Changing a nanobody against a Rhizobium DUF6894 protein

The target is the DUF6894 domain-containing protein from Rhizobium radiobacter.

Target sequence: MPRYFFHVRDAEGLSVDTEGAMLSDDERACIEAVQAAREMLAEKILKNEVVDGAEFEVVRGDGVLVAKIPLKSVVRFE

Starting nanobody, numbered sequentially like the target: QVQLVETGGGLVQPGGSLRLSCTASGFTGNYAQLTWYRQAPGKQRELVAVILSYNDEKNYTDSVRGRFTISRDNTKNMVYLQMNSLKPEDTAVYYCNVGGDDSWGQGTQVTVSS

Modelled complex:
């Protein structure tokens, strides 16, 4: 199972995930990242914190950037 | 299997400098990140610095920020830690690691003492 790292970029910089998680494939990693982004967005909203520019950067253990997931992208607005 | 060899440690006076090197061998393929950790006697191993392979971005623990610089040479599978303005609190065995890997080298001892 590949290892995936879930870094968080915001206005203050990059919070590096040094441990990562073992997941079955890239699709699973993206699903996990979207869920983590929703949780983080919810926490920021509850704390009245700025979300602007925040995103997850999903990197596979071989160094490939799999996805960038902006926190704003996990919320639907009509 | 990854084999890690740390070199460059030694005895140095406060305010001095050292450059640590790490060679990773037995690694077949690319890696996501390279890290330096240190462990002082009786303490848990702590993160010192990390460099990400996909964008060369670097991050440091607060106690070394501005004094230490992590770098790498992709052509030689080498990673370095330039340590300036060394303090007694920096005394530890320094280890490199390929992010998340369970393999560890012997480390290199850094001793900062007057």
């Amino acid at each position: 199972m590949p290892r995936y790292f879930f870094h968080v970029r915001d206005a203050e910089g990059l919070s590096v995930d040094t441990e990562g998680a073992m997941l079955s494939d890239d699709e699973r990693a993206c699903i996990e990242a979207v869920q983590a982004a929703r949780e983080m967005l919810a926490e920021k909203i509850l704390k009245n914190e700025v979300v602007d520019g925040a995103e997850f950067e999903v990197v596979r253990g071989d160094g490939v950037l799999v996805a960038k997931i902006p926190l704003k992208s996990v919320v639907r607005f009509e | 299997q990854v084999q890690l060899v740390e070199t460059g440690g030694g005895l140095v006076q406060p305010g001095g400098s050292l450059r640590l090197s790490c060679t990773a061998s037995g690694f077949t393929g690319n890696y996501a990140q390279l890290t330096w950790y240190r462990q002082a006697p009786g303490k848990q191993r702590e993160l010192v610095a990390v460099i990400l392979s996909y964008n060369d971005e670097k991050n440091y623990t607060d106690s070394v920020r501005g004094r230490f610089t992590i770098s790498r040479d992709n052509t030689k599978n080498m990673v370095y830690l330039q340590m300036n303005s060394l303090k007694p609190e920096d005394t530890a065995v320094y280890y490199c690691n390929v992010g998340g890997d369970d393999s560890w080298g012997q480390g290199t001892q850094v001793t900062v003492s007057s």

Every structure and outcome here comes from computation, and no affinity has been measured.

The first variant carries p.Asn30His, p.Leu52Ser and p.Asn59Phe, and is predicted to bind far more weakly than the start. Originally, binder Asn30 in CDR1 rests against target Asp62. In CDR2, Leu52 covers target His7 and Val16, while Asn59 touches Val16 and hydrogen-bonds to the target's Leu14 backbone. The variant cannot be placed reliably, and no single change can be blamed. The start remains the working design.

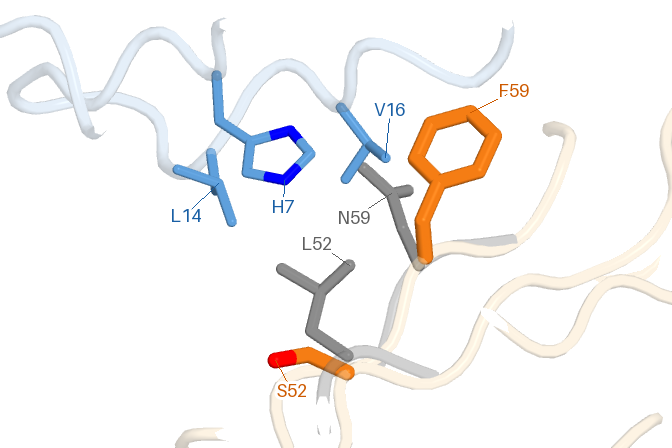
Changes p.Leu52Ser and p.Asn59Phe, overlaid on the earlier pose near target His7, Leu14 and Val16, with old side chains gray, new ones orange and target residues blue. Throughout, dashed lines are the polar contacts of just the one model drawn; the description keeps to bonds found in a majority of the models.

With p.Leu52Val alone, the binder plausibly binds worse in the model. Valine still meets target Val16 but loses His7, and binder Asn59 also loses Val16. One carbon shorter than leucine, valine probably cannot span this patch of strand and loop. Leucine stays.

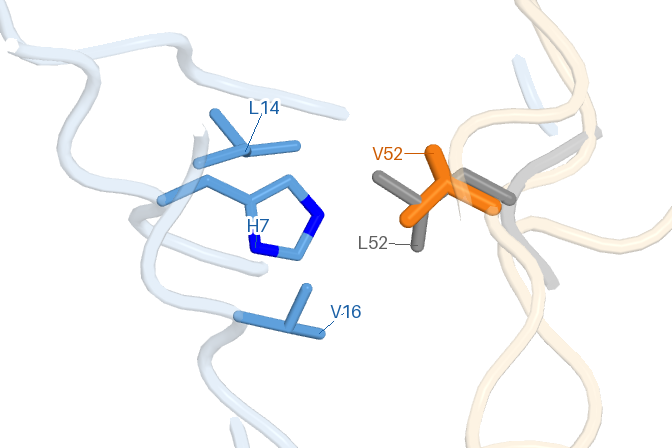
Change p.Leu52Val beside target His7, Leu14 and Val16.

The p.Tyr54His variant is expected to bind worse. Binder Tyr54, in CDR2, hydrogen-bonds to target Glu57 and lies against target Val59 and Leu65. With histidine the pose is uncertain. Its smaller, more polar ring may be unable to serve both the acid and the hydrophobic pair, and tyrosine is retained.

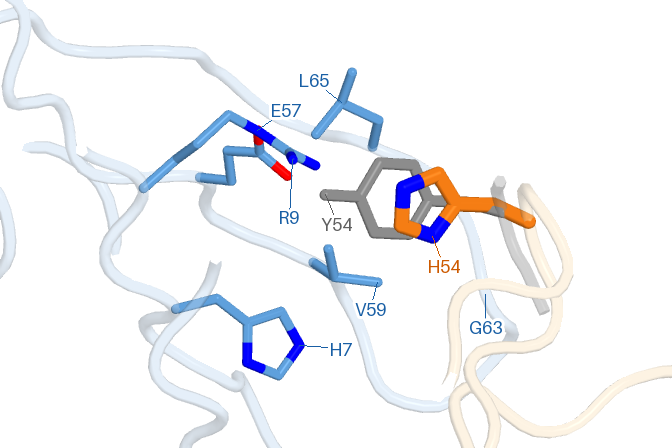
Change p.Tyr54His near target Glu57, Val59 and Leu65.

Predicted binding after p.Gly99Asn improves. Glycine at this CDR3 position only grazes target Arg3, Phe5 and Thr18. Asparagine sits against Phe5 and hydrogen-bonds to the target's Gly61 backbone, while its own backbone takes over the bond to Arg3 from binder Gly100. Binder Gln33 also gains a bond to the Thr18 backbone. A small amide seems to fill unused space here, and this variant becomes the working design.

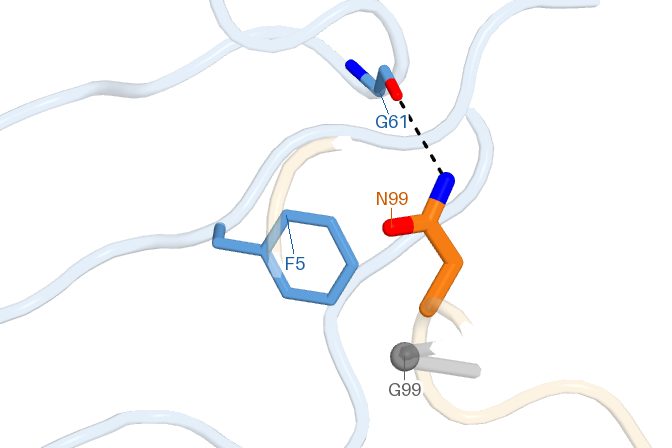
Change p.Gly99Asn beside target Phe5 and Gly61.

For p.Tyr54Arg, computed binding is greatly diminished. Arginine could in principle pair with target Glu57, but no dependable pose emerges. A flexible, charged chain is probably a poor substitute for a ring over target Val59 and Leu65, so the change is dropped.

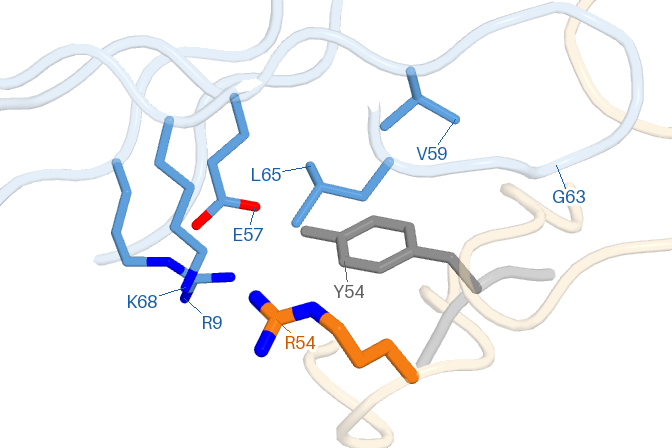
Change p.Tyr54Arg near target Glu57, Val59 and Leu65.

The binder carrying p.Asn99Tyr falls far below the working design in predicted binding. Asparagine's contacts with target Arg3, Phe5 and Gly61 give way to an unresolved pose. Since even glycine is accommodated here, the likely difficulty is the ring's bulk. Asn99 stays.

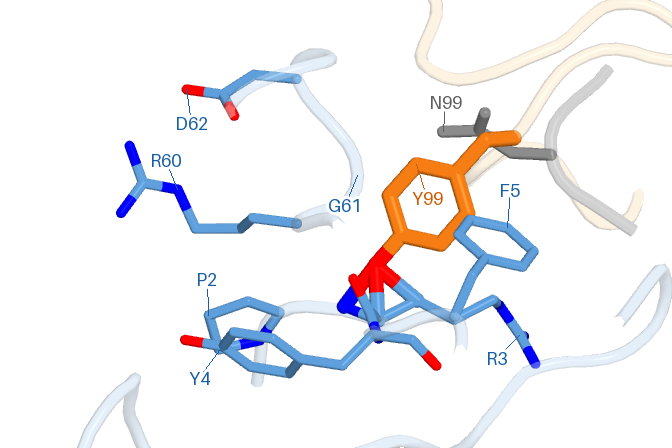
Change p.Asn99Tyr near target Arg3, Phe5 and Gly61.

With p.Leu52Tyr, p.Tyr54Phe and p.Glu57Ala together, the binder is modelled to bind much worse. Phenylalanine lacks the hydroxyl that bonds to target Glu57. Alanine cannot form the salt bridge that the binder's own Glu57 makes with target Arg9, and offers less surface to target Leu14. Tyrosine at 52 adds bulk beside target His7. With no trustworthy pose these effects cannot be separated, and none of the changes is kept.

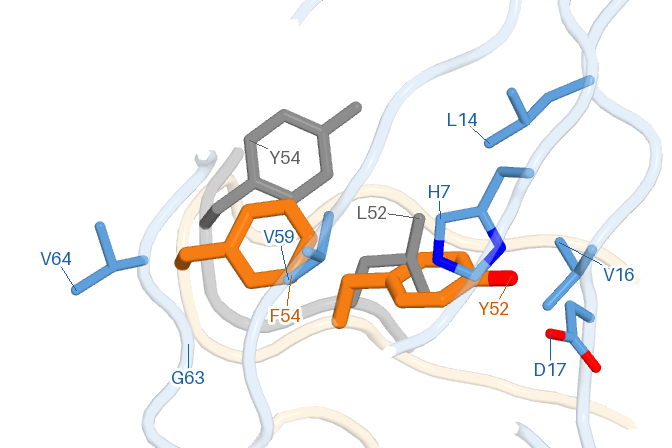
Changes p.Tyr54Phe and p.Leu52Tyr, overlaid on the earlier pose near target His7, Val16 and Val59.

The variant with p.Tyr31Asn, p.Asn55Leu and p.Asp101Glu is expected to bind far worse. Before and after, these positions only skim the target: 31 near Gly61, 55 near Arg9 and 101 near Arg3. Binder Leu52 even regains a contact with target Val16 that the working design lacks. The contacts do not explain the result, and the variant is set aside.

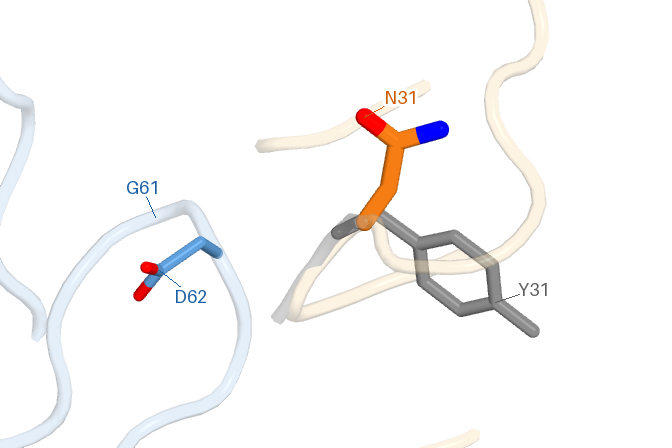
Change p.Tyr31Asn beside target Gly61 and Asp62.

After p.Tyr31Ala, p.Leu34Tyr and p.Gly100Asn, predicted binding improves. Binder position 31 still brushes the target's Gly61 loop, and 34 makes no lasting contact with either side chain. In CDR3, Asn100 rests against target Glu19 and hydrogen-bonds to its backbone, where glycine offered little. Binder Leu52 recovers target Val16, while Asn30 loses target Asp62. The new bond may help, but the credit belongs to the group, and all three changes enter the working design.

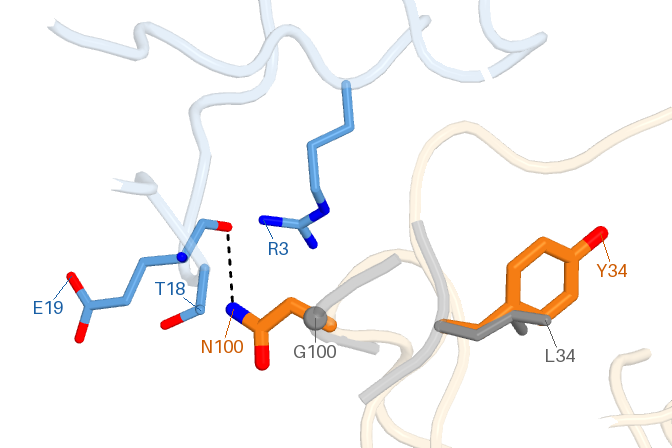
Changes p.Gly100Asn and p.Leu34Tyr, with target Arg3, Thr18 and Glu19.

For p.Ser53Asp, p.Tyr54Lys and p.Asn55Lys, computed binding is sharply diminished, and the binder finds no convincing placement. Ser53 and Asn55 had only light contact with target Gly63 and Arg9, respectively. Losing the Tyr54 ring could be enough, though three new charges in CDR2 may contribute. The working design stands.

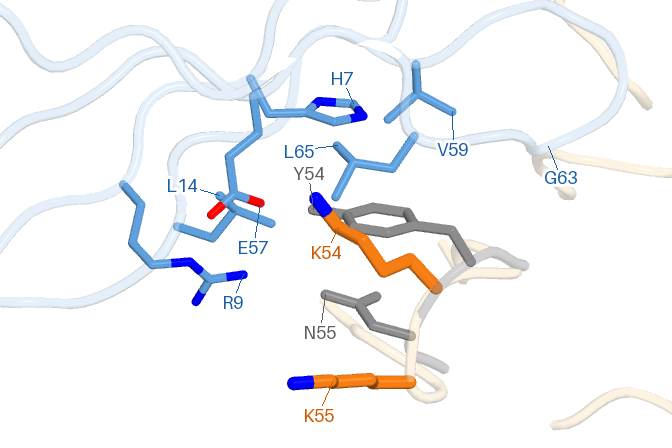
Changes p.Tyr54Lys and p.Asn55Lys, overlaid on the earlier pose near target Arg9, Glu57, Val59 and Leu65.

The binder carrying p.Tyr54Val is predicted to trail the working design by a wide margin. Valine loses target Glu57, Val59 and Leu65, and merely grazes Gly63. Hydrophobicity without reach appears insufficient, so tyrosine stays.

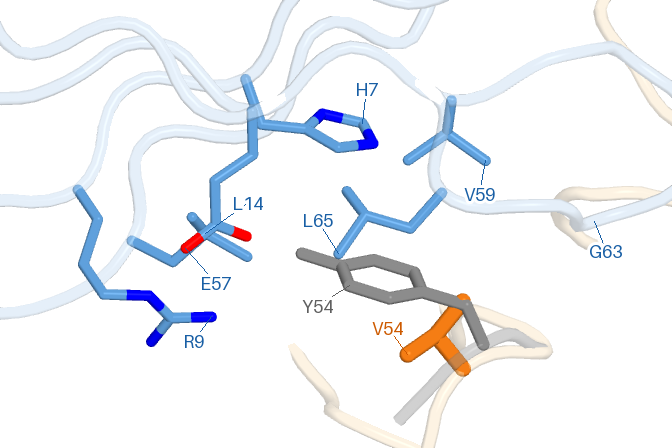
Change p.Tyr54Val near target Glu57, Val59, Gly63 and Leu65.

With p.Lys58Thr in place, the binder plausibly binds about the same in the model. Neither side chain at this CDR2 position keeps hold of the target, which probably explains the tolerance. With no clear gain, lysine remains.

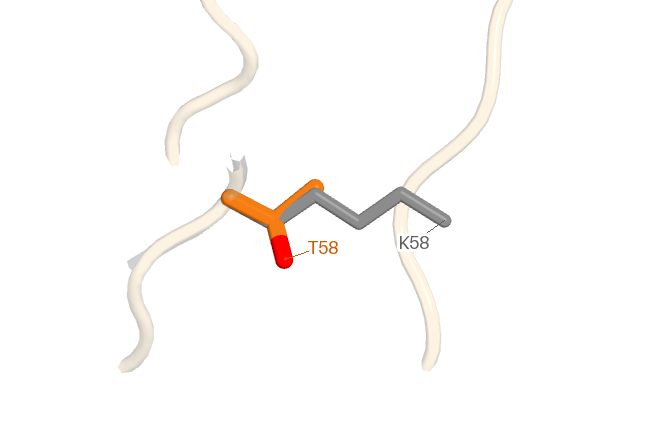
Change p.Lys58Thr, with no target residue close enough to draw.

The variant with p.Ala31Gln, p.Ala32Arg and p.Val50Thr is expected to bind much worse, and its pose is indeterminate. Binder Ala31 is peripheral, but Ala32 nestles against target Phe5 and Gly61, with a hydrogen bond between its backbone and that of Gly61. Arginine may crowd this close approach, while threonine makes binder Val50's contact with target Val16 more polar. Neither explanation is isolated, and all three changes are discarded.

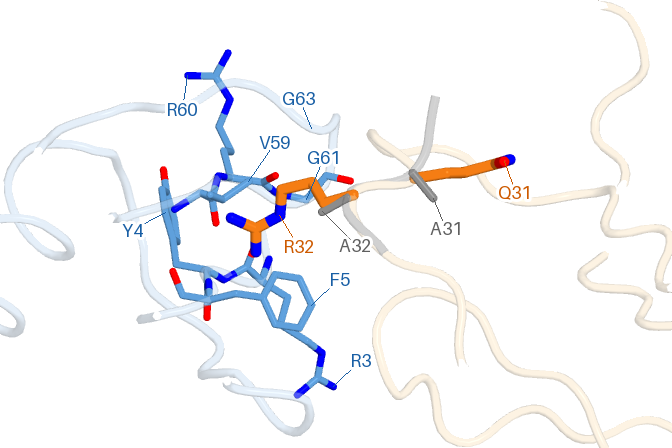
Changes p.Ala32Arg and p.Ala31Gln, overlaid on the earlier pose near target Phe5, Arg60 and Gly61.

Modelled binding after p.Asn55Glu deteriorates greatly. Asparagine only brushes target Arg9, and glutamate, despite its complementary charge, forms no persistent contact with the target. So small a loss of contact does not account for the outcome. Asn55 is kept.

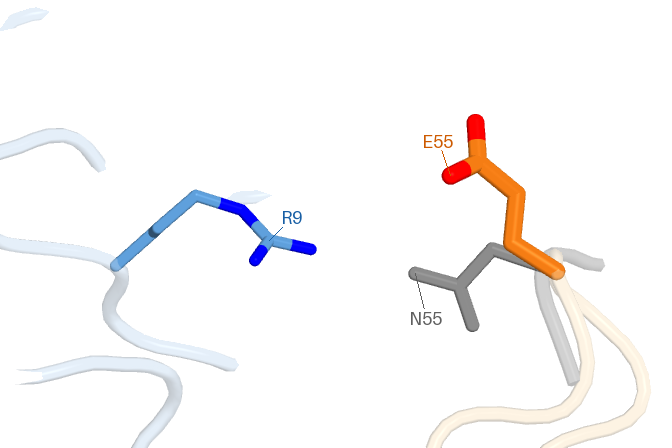
Change p.Asn55Glu beside target Arg9.

For p.Leu52Phe, p.Tyr54Arg and p.Asn100Thr, computed binding is severely diminished, with no reliable pose. The replaced residues had engaged target His7 and Val16, the patch around target Glu57, and target Glu19, respectively. Arginine at 54 already fares badly alone, so little can be learned about the other two changes. None is adopted.

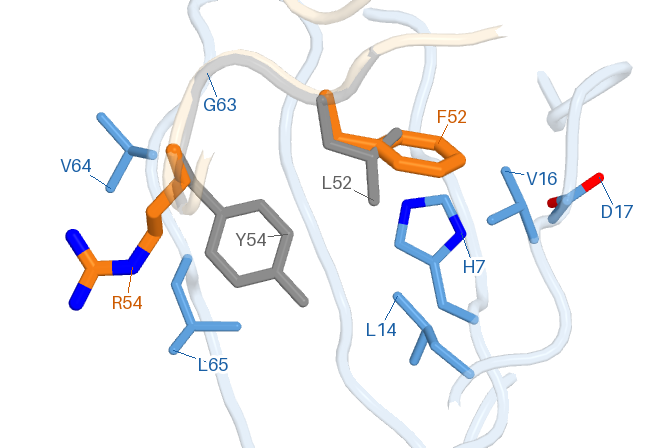
Changes p.Tyr54Arg and p.Leu52Phe, overlaid on the earlier pose near target His7, Val16 and Leu65.

The binder carrying p.Tyr54Asn falls well short of the working design in predicted binding, a large loss. Like valine, asparagine just skims target Gly63 and misses Glu57, Val59 and Leu65. A short side chain seems inadequate whether polar or hydrophobic, and tyrosine remains.

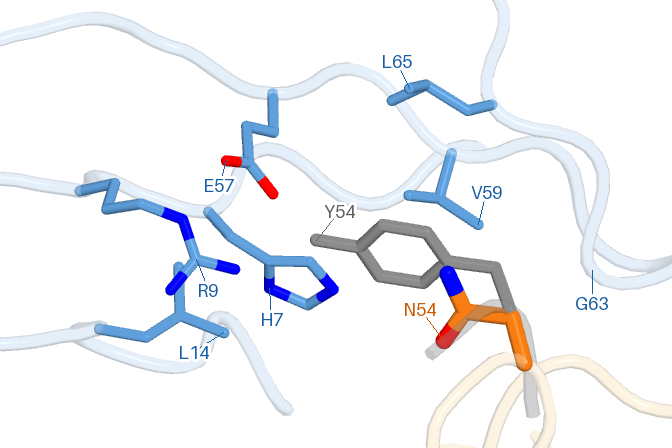
Change p.Tyr54Asn near target Glu57, Val59, Gly63 and Leu65.

With p.Ala31Tyr, p.Asn99Gly and p.Asn100Gly, the binder plausibly binds worse in the model. These reversions leave Tyr34 as the only difference from the start. Position 31 stays peripheral, and the glycines give up the hydrogen bonds to target Arg3, Gly61 and Glu19, although binder Asn30 gains one to the target's Asp62 backbone. This is consistent with useful CDR3 amides, without isolating either. The reversions are not kept.

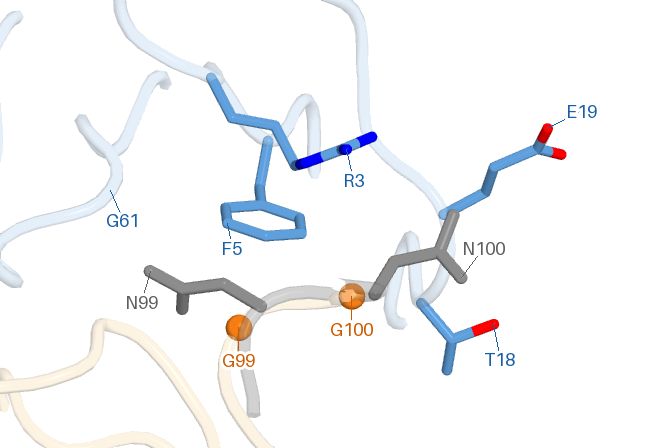
Changes p.Asn100Gly and p.Asn99Gly near target Arg3, Phe5, Glu19 and Gly61.

The best design overall carries p.Tyr31Ala, p.Leu34Tyr, p.Gly99Asn and p.Gly100Asn. It is predicted to bind far better than the start, with moderate confidence in the modelled interface.

Final sequence: QVQLVETGGGLVQPGGSLRLSCTASGFTGNAAQYTWYRQAPGKQRELVAVILSYNDEKNYTDSVRGRFTISRDNTKNMVYLQMNSLKPEDTAVYYCNVNNDDSWGQGTQVTVSS

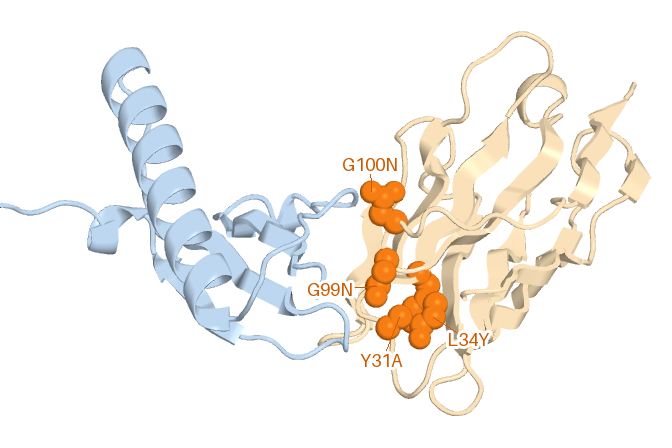
The whole final complex, with the target pale blue, the binder pale orange and side chains that differ from the start as orange spheres.

For this target, the predictions favor tyrosine at binder position 54, combining a ring for target Val59 and Leu65 with a hydroxyl for target Glu57. They favor leucine's reach at 52, across target His7 and Val16, and a compact amide at 99, beside target Phe5 and Gly61. Asparagine at 100 adds a bond to the target's Glu19 backbone, though its benefit is seen only in combination.

The favored model also retains binder Ala32 and Gln33 against target Phe5, framework Leu47 against target Thr18, Val50 and Asn59 against target Val16, and binder Glu57 paired with target Arg9. None of these is tested alone. The predictions argue against shortening Leu52, replacing Tyr54 with short or charged residues or histidine, and putting a bulky ring at 99. They also disfavor glutamate at 55, a reminder that a position with little contact is not necessarily free to change.